The binder covers one face of a stress-response A/B barrel domain-containing protein from Microbacteriaceae: mostly a greasy helical surface, edged by a short strand and a few charged side chains.

Target sequence: MAVRHIVSWKMNGETAEVRAHQATEIAEALRALPATVPGILALDVHLNELNAEANWDLVLVSDHADQAALDVYATHPDHLEVVALVKERSAGRAGVDFEV

The starting binder is a nanobody, numbered sequentially along the chain shown: QVQLQESGGGLVQAGGSLRLSCAASGTTVSINSVGWYRQAPGKEREFVATIYSSGGTDYADSVKGRFTISRDNAKNTVYLQMNSLKPEDTAVYYCAVITRGGGLFGDIDVYWGQGTQVTVSS

This is the structural model for those sequences.
């Protein structure tokens, strides 16, 4: 059973402009992962485009072959570099994983 | 409160062996991913090996067949057995534990040890 991994982040920047830049940096880093991280079936990143006062800043949707593949993704060295970028820029994270 | 203590580094001649240990406290190695990384002077930190919570392992191409990662759950310790050492393996070796945080945010946290020096002479 494939696993769908969904994560939303809220950026910590002081202004909307800074938060949009932070979200763009993270989105670019995430989108680069399929080139170097094995086992990603699909990976899509979307910046929030509407209702900015109510909504968080970006979402990742990725598909993995199973839980073991998701664990490989989560701990891959290139992903750990993205985790470091996120830790400096994030005010919140919400994740949901499910079988598809 | 997560603490990682690397040990087992030292000076060894090429072709020799060392076993590194990473003793963890404040976290449980069997339910997390634990990796070894290394950094030579003037170079960026690079991946060496990881053991996942599932027990699966991955290695950098440069160490495959020579290095073996393992863990001892009773001692809460992860090992890196390094055989057939080469001068290019000279580096500071770091242990890293990757945890999934609990609570409202569920963040992934990465904890690093302070490193242990490995020097391989020709």
């Amino acid at each position: 059973m494939a696993v769908r991994h969904i994560v939303s982040w809220k950026m910590n920047g002081e202004t909307a402009e800074v938060r949009a830049h932070q979200a763009t940096e993270i989105a670019e880093a995430l989108r680069a992962l399929p080139a170097t991280v094995p086992g990603i079936l699909a990976l899509d990143v979307h910046l929030n485009e509407l209702n900015a006062e109510a909504n968080w800043d970006l979402v990742l949707v990725s598909d993995h072959a199973d839980q073991a593949a998701l664990d490989v993704y989560a701990t891959h060295p290139d992903h750990l570099e993205v985790v470091a970028l996120v830790k400096e820029r994030s005010a919140g994270r919400a994740g949901v994983d499910f079988e598809v | 409160q997560v603490q990682l203590q690397e040990s087992g580094g030292g000076l060894v001649q090429a072709g020799g062996s060392l076993r590194l240990s990473c003793a963890a406290s404040g976290t449980t190695v069997s339910i997390n991913s634990v990796g070894w990384y290394r950094q030579a002077p003037g170079k960026e930190r690079e991946f060496v090996a990881t053991i996942y919570s599932s027990g699966g392992t991955d290695y950098a191409d440069s160490v495959k067949g020579r290095f073996t990662i393992s863990r001892d759950n009773a001692k809460n310790t992860v090992y890196l057995q390094m055989n057939s050492l080469k001068p290019e393996d000279t580096a500071v070796y770091y242990c890293a534990v990757i945890t999934r945080g609990g609570g409202l945010f569920g963040d992934i946290d990465v904890y690093w040890g302070q490193g242990t020096q490995v020097t391989v002479s020709s």

On the target, the helices supply A68, D71, V72, A74, T75, P77, H79, L80, V83, V86 and K87. H76 and S90 sit in loops, and A91, G92 and R93 lie on a strand. Small and greasy residues dominate, with acidic D71 towards one side and basic K87 and R93 towards the other. Both the structures and the binding changes described here are computed by a model that scores predicted interfaces; none is measured. The starting binder has no reliably predicted placement on this surface, so it is the first incumbent without a contact map.

The first variant carries Y52D in CDR2 with F105S and V110I in CDR3. Computed Y52D+F105S+V110I vs. the incumbent: negative for binding. Neither binder has a dependable predicted placement, so no contact explains the drop. Two aromatics give way to an acid and a small polar residue, which may suit a greasy surface poorly. The starting binder stays the incumbent.

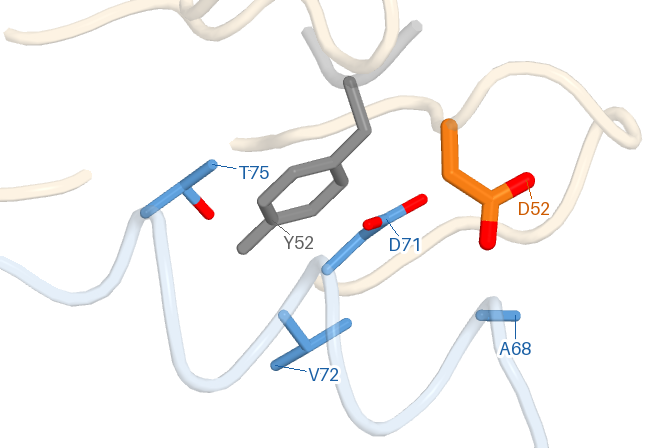
Close-up of Y52D, old side chain gray and new one orange, with target residues A68, D71, V72 and T75 in blue. The close-ups each come from a single predicted structure, whose polar contacts are dashed; the discussion ignores those that don't recur across predictions.

The next variant makes three CDR3 swaps, R100F, F105L and I108V. In terms of binding the target, R100F+F105L+I108V presumably makes the binder superior to the incumbent. A trustworthy predicted pose now appears. F100 rests against the target's L70 and A74, V108 meets H79, and L105 lies over K87, S90 and A91 while its backbone hydrogen-bonds to W9 and S90. Replacing a charge with an aromatic at 100 probably fits the greasy helix better, though the three swaps are not separated. All three carry forward.

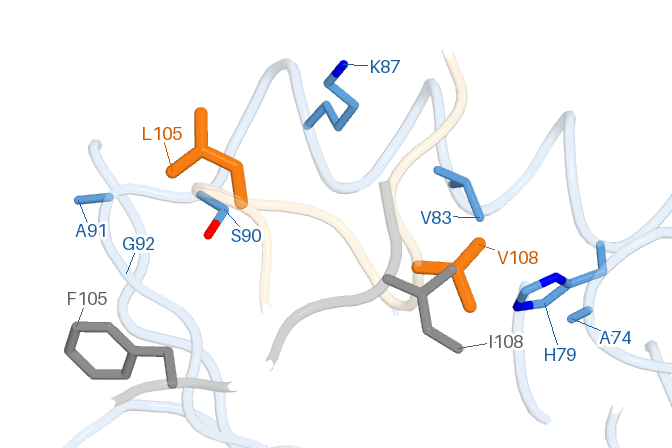
Close-up of F105L and I108V, the old binder laid onto the new pose, with target residues A74, H79, V83, K87, S90, A91 and G92.

S53R in CDR2 and G101D in CDR3 come next. Predicted engagement of the target by the S53R+G101D variant persists unchanged. S53 has no lasting contact, whereas R53 forms a salt bridge with the target's D71; residue 101 touches nothing steadily before or after. Elsewhere, the binder's Y37 loses its hydrogen bond to the backbone of T75 and its contact with L80, which may offset the new charge pair. The incumbent keeps S53 and G101.

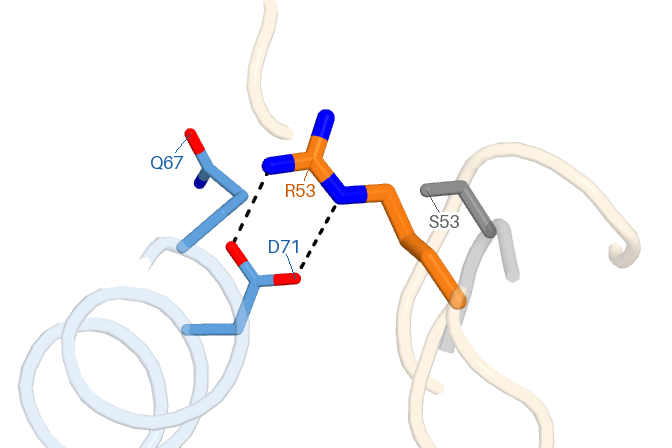
Close-up of S53R, with target residues Q67 and D71.

Another variant pairs S54N in CDR2 with G106L in CDR3. In silico, S54N+G106L should raise affinity for the target. N54 makes only light contact with A68 and V72. At 106, glycine's backbone hydrogen bonds to W9 and R93 give way to a leucine side chain set against V83, V86 and K87. Y52 also gains contact with H76. Covering the two valines with a greasy side chain is a likely contributor, but the pair is not split. Both swaps join the incumbent.

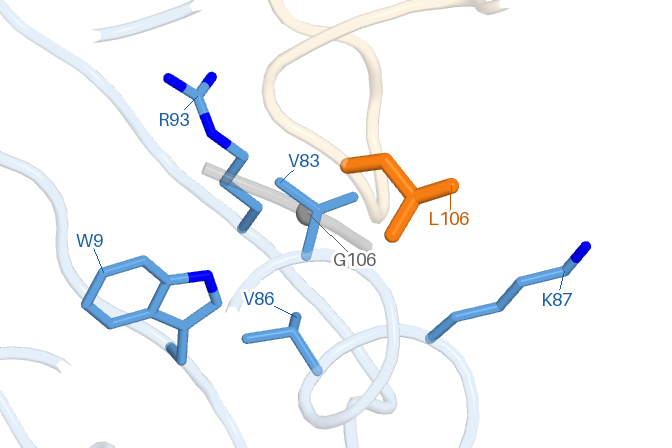
Close-up of G106L, with target residues W9, V83, V86, K87 and R93.

N54V in CDR2 is then combined with L104I and D107L in CDR3. Computed N54V+L104I+D107L vs. the incumbent: negative for binding. V54 gains firmer contact with A68 and D71, yet I104 loses the backbone pairing that L104 makes with R93. D107 gives up a hydrogen bond to H79 and a salt bridge with R93, and L107 offers only contact with A74 and R93. Losing that charge pair may cost more than the added grease returns. N54, L104 and D107 stay.

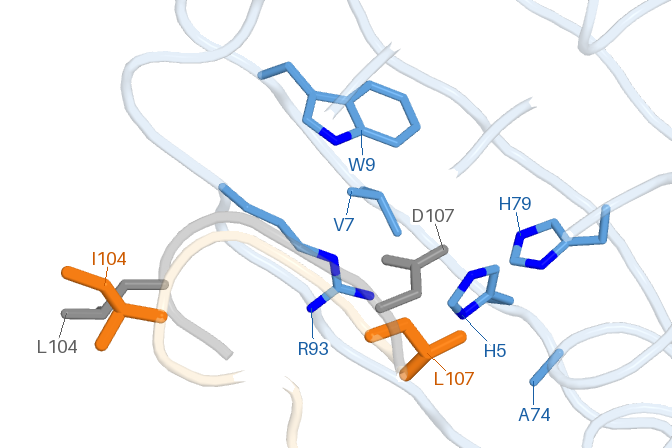
Close-up of D107L and L104I, with target residues H5, V7, W9, A74, H79 and R93.

The following variant holds N54D in CDR2 and G102K in CDR3. In terms of binding the target, N54D+G102K presumably makes the binder far inferior to the incumbent. D54 loses the light touch on A68 and V72, K102 loses the one on R93, and L104 drops its backbone pairing with R93. Each new charge matches a nearby one on the target, D71 and R93 respectively, so repulsion is plausible. The incumbent is unchanged.

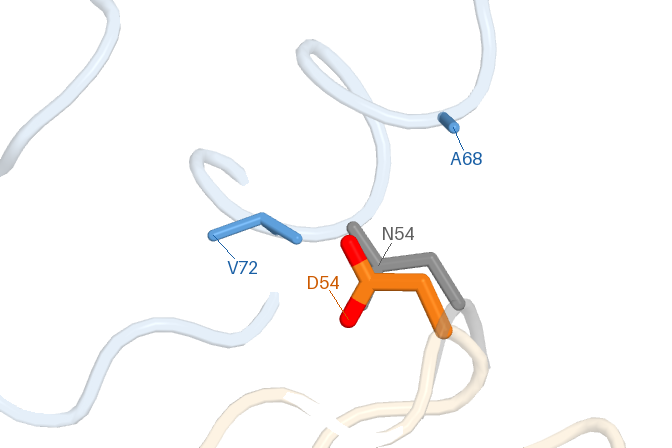
Close-up of N54D, with target residues A68 and V72.

Three CDR2 swaps follow: T50S, Y52S and S53K. Predicted engagement of the target by the T50S+Y52S+S53K variant wanes sharply. In the incumbent, Y52 lies against V72 and H76, while T50 and S53 graze P77 and D71. The variant has no trustworthy pose to compare. Serine at 52 is too small to replace the tyrosine's broad ring, a possible cause among three. The incumbent keeps all its CDR2 residues.

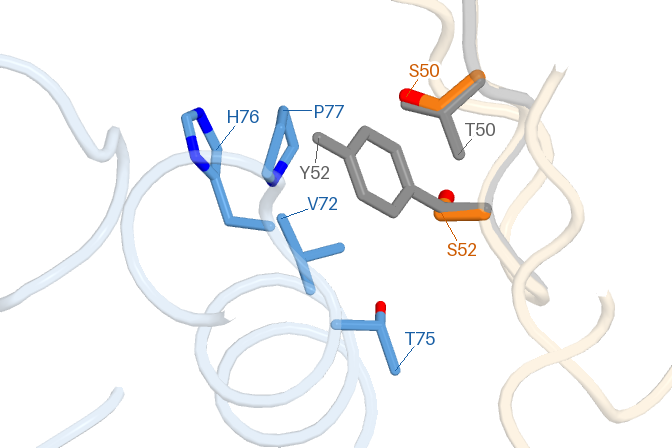
Close-up of Y52S and T50S, the variant laid onto the earlier design's pose, with target residues V72, T75, H76 and P77.

I98E, L104I and L106T change CDR3 together. In silico, I98E+L104I+L106T should strongly lower affinity for the target. The incumbent's I98 covers T75 and L80, L104 pairs with R93 through the backbone, and L106 covers V83, V86 and K87. The model gives the variant no firm placement. An acid and a small polar residue in greasy contacts are a likely problem. None of the three is kept.

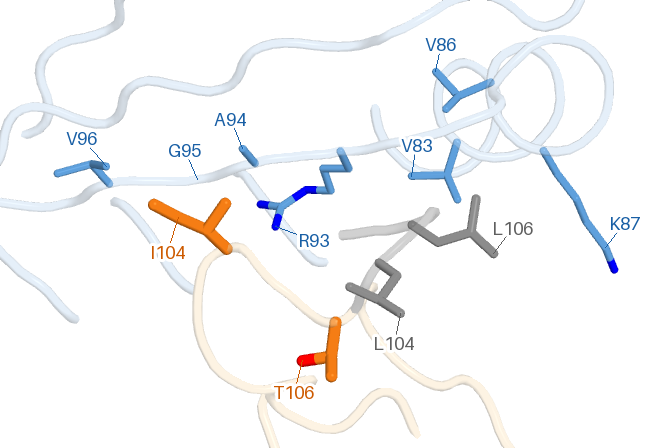
Close-up of L106T and L104I, the variant laid onto the earlier design's pose, with target residues V83, V86, K87, R93, A94, G95 and V96.

T50W and D58N in CDR2 are joined by L104D in CDR3. Computed T50W+D58N+L104D vs. the incumbent: strongly negative for binding. T50 and D58 only brush P77 and H76, while L104 holds its backbone pairing with R93. With no credible pose for the variant, the contacts cannot say which swap does the damage. Tryptophan's much greater size may be hard to fit at 50. The incumbent stands.

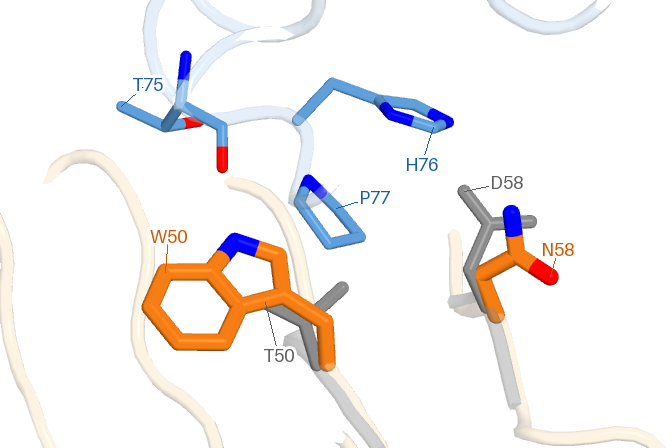
Close-up of T50W and D58N, the variant laid onto the earlier design's pose, with target residues T75, H76 and P77.

S33A in CDR1 and L105F in CDR3 form the next variant. In terms of binding the target, S33A+L105F presumably makes the binder on par with the incumbent. A33 keeps its contact with T75 but loses the serine's hydrogen bond to it. F105 still covers A91 and adds G92. The larger side chain's extra contact may balance the lost polar one. S33 and L105 remain in the incumbent.

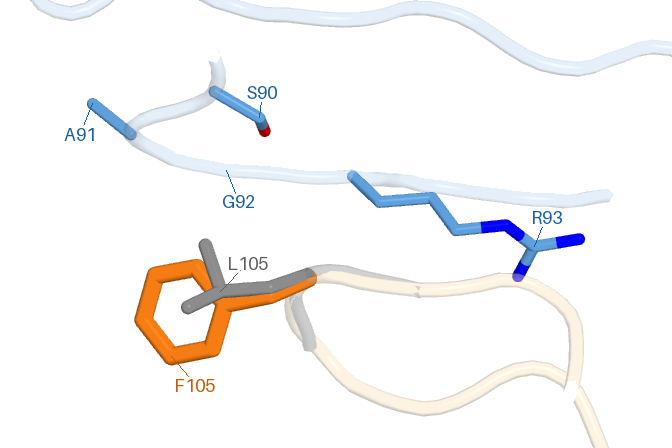
Close-up of L105F, with target residues S90, A91, G92 and R93.

Y52V in CDR2 is tested with L104I and L106Q in CDR3. Predicted engagement of the target by the Y52V+L104I+L106Q variant wanes sharply. Y52 otherwise meets V72 and H76, L104 pairs with R93, and L106 covers V83, V86 and K87; the variant has no reliable pose. Valine is greasy but lacks tyrosine's size and ring, and glutamine is polar where the target offers valines. Either could contribute. The incumbent is retained.

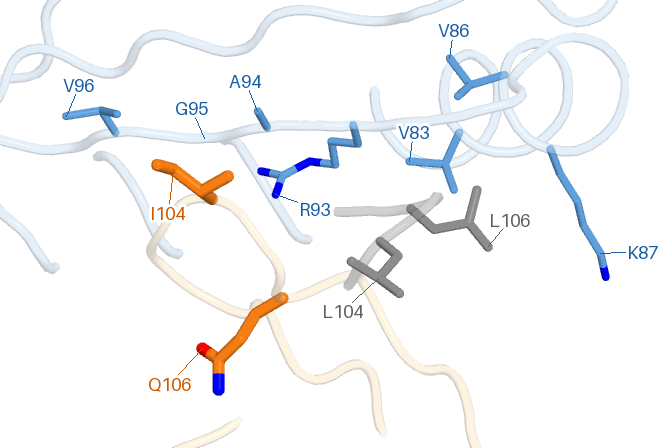
Close-up of L106Q and L104I, the variant laid onto the earlier design's pose, with target residues V83, V86, K87, R93, A94, G95 and V96.

S53R returns in CDR2, this time with V110I in CDR3. In silico, S53R+V110I should raise affinity for the target. R53 turns a faint touch on D71 into a salt bridge, and I110 reaches L80 where V110 has no steady contact. F100 trades L70 for T75, and D107 loses its contacts with H79. Opposite charges at 53 and a larger greasy side chain at 110 both make sense, but their shares are unknown. Both swaps enter the incumbent.

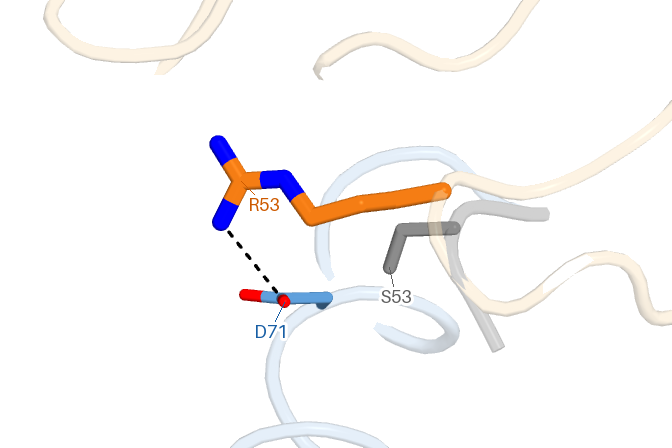
Close-up of S53R, with target residue D71.

Y52D in CDR2 now appears beside F100M in CDR3. Computed Y52D+F100M vs. the incumbent: strongly negative for binding. The incumbent's Y52 lies against V72 and H76, and its F100 against D71 and T75; no dependable pose survives in the variant. Both swaps remove an aromatic ring, and one adds a charge in a largely greasy contact, a plausible though unseparated cause. Y52 and F100 stay.

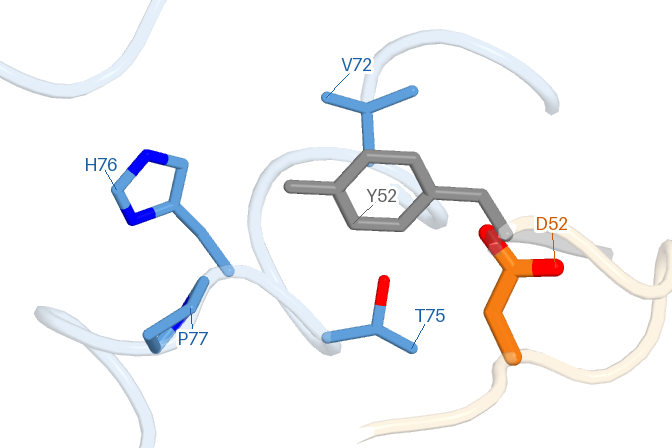
Close-up of Y52D, with target residues V72, T75, H76 and P77.

G101D, L104E and D107S alter CDR3 at three points. In terms of binding the target, G101D+L104E+D107S presumably makes the binder superior to the incumbent. D101 makes no steady contact. E104 gives up the backbone pairing with R93 and lightly touches G92 and R93, while S107 spreads faint contact over H79, V83 and R93. The contacts look weaker, so they do not fully explain the gain; an acid near basic R93 may help. All three swaps carry forward.

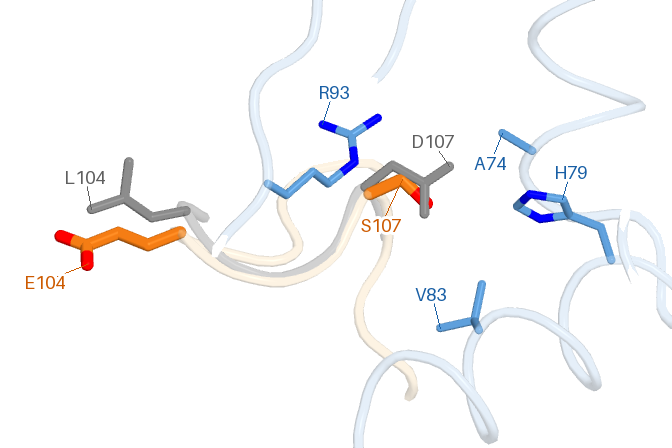
Close-up of D107S and L104E, with target residues A74, H79, V83 and R93.

N54S in CDR2 is combined with E104L and L105F in CDR3. Predicted engagement of the target by the N54S+E104L+L105F variant wanes sharply. S54 loses N54's contact with A68. L104 regains the backbone pairing with R93, and F105 covers the same A91 and G92 as L105. Contacts also vanish between S33 and T75 (the hydrogen bond), Y52 and H76, and F100 and A74. Removing the acid near R93 may contribute. The incumbent keeps N54, E104 and L105.

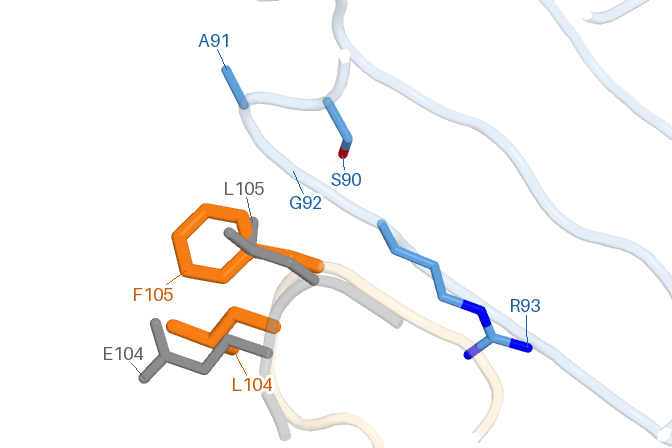
Close-up of L105F and E104L, with target residues S90, A91, G92 and R93.

L106G, S107W and V108P sit side by side in CDR3. In silico, L106G+S107W+V108P should strongly lower affinity for the target. G106 loses the leucine's cover of V83, V86 and K87, leaving a backbone hydrogen bond to R93. W107 gains V86, K87, S90 and R93; P108 keeps V83, loses A74 and adds a backbone hydrogen bond to K87. The tryptophan's new contacts apparently do not repay the lost greasy ones. The incumbent is unchanged.

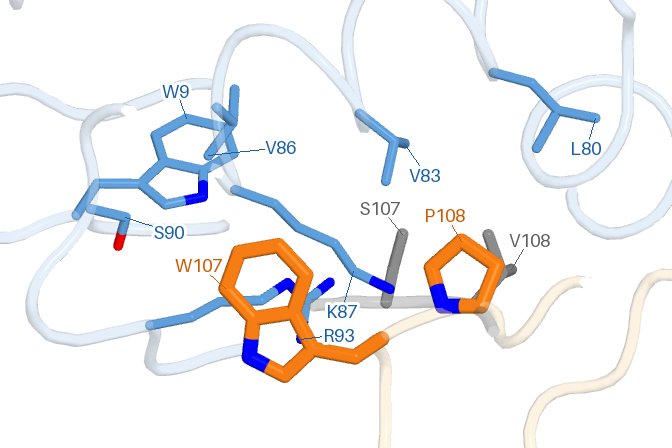
Close-up of S107W and V108P, with target residues W9, L80, V83, V86, K87, S90 and R93.

Y52E in CDR2 joins I98L and S107N in CDR3. Computed Y52E+I98L+S107N vs. the incumbent: strongly negative for binding. Y52 loses its place against V72 and H76, I98 its place against T75 and L80, and S107 its light touches, since the variant has no convincing pose. Glutamate brings charge where tyrosine offers a ring, a likely but unisolated burden. None of these swaps is adopted.

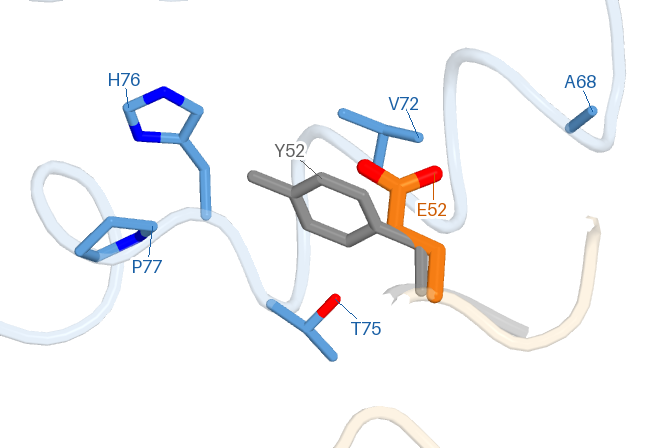
Close-up of Y52E, the variant laid onto the earlier design's pose, with target residues A68, V72, T75, H76 and P77.

I98V and L106Y make a CDR3 pair. In terms of binding the target, I98V+L106Y presumably makes the binder inferior to the incumbent. V98 still covers T75 and L80, but Y106 keeps only K87 and loses V83 and V86. S33's hydrogen bond to T75 and L105's contact with A91 also go. Tyrosine's polar hydroxyl may suit the valines less well than leucine does. I98 and L106 stay.

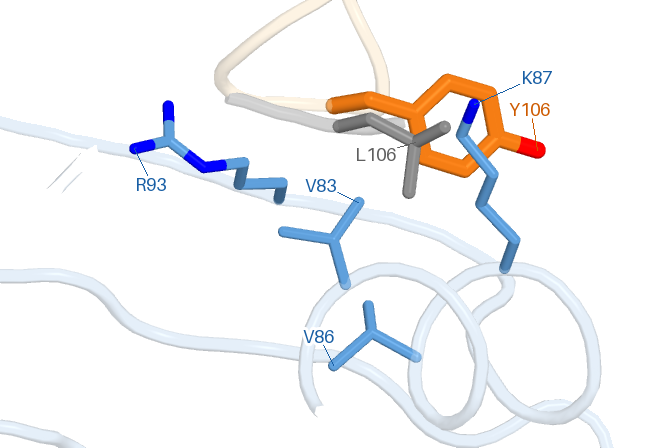
Close-up of L106Y, with target residues V83, V86, K87 and R93.

The best design overall is therefore the incumbent set by G101D+L104E+D107S, which also carries the earlier accepted swaps. It is predicted to bind far better than the starting binder, with a confident modelled interface.

Final binder sequence: QVQLQESGGGLVQAGGSLRLSCAASGTTVSINSVGWYRQAPGKEREFVATIYRNGGTDYADSVKGRFTISRDNAKNTVYLQMNSLKPEDTAVYYCAVITFDGGELLSVDIYWGQGTQVTVSS

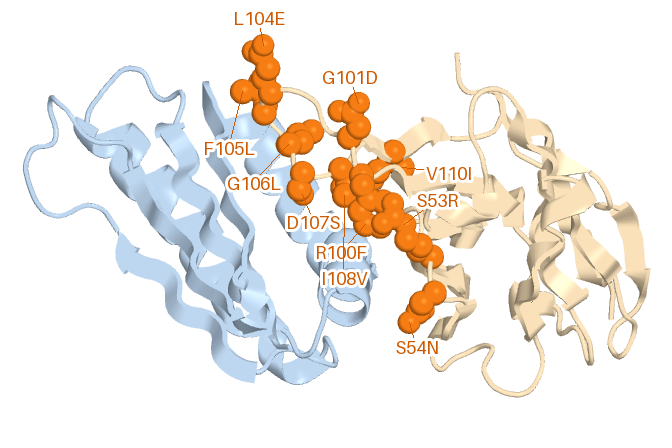
The whole final complex, target pale blue and binder pale orange, with the side chains that differ from the start as orange spheres.

What this target wants, as far as the predictions favor anything, is a mostly greasy CDR3 supported by a few well-placed polar and charged residues. Leucine at 106 is the clearest case: it covers V83, V86 and K87, and variants with threonine, glutamine, glycine or tyrosine there all fare worse, though always with other swaps. Isoleucine at 98 covers T75 and L80, phenylalanine at 100 meets D71, A74 and T75, and valine at 108 and isoleucine at 110 extend the greasy contact. Position 105 accepts leucine, and perhaps phenylalanine.

In CDR2, the predictions favor tyrosine at 52, against V72 and H76; aspartate, glutamate, serine and valine all appear in losing combinations. Arginine at 53 suits acidic D71, although its benefit depends on the company it keeps. Asparagine at 54 is the safest choice tried, with valine, aspartate and serine all in weaker variants. Near R93, glutamate at 104 and serine at 107 belong to the best design, but their separate value is unknown.

The things to avoid are acids at 52 or 98, polar replacements at 106, and new charges that match their neighbors, such as an acid near D71 or a lysine near R93. Because nearly every lesson comes from combined swaps, single changes at 52, 104 and 106 would be the most informative next test.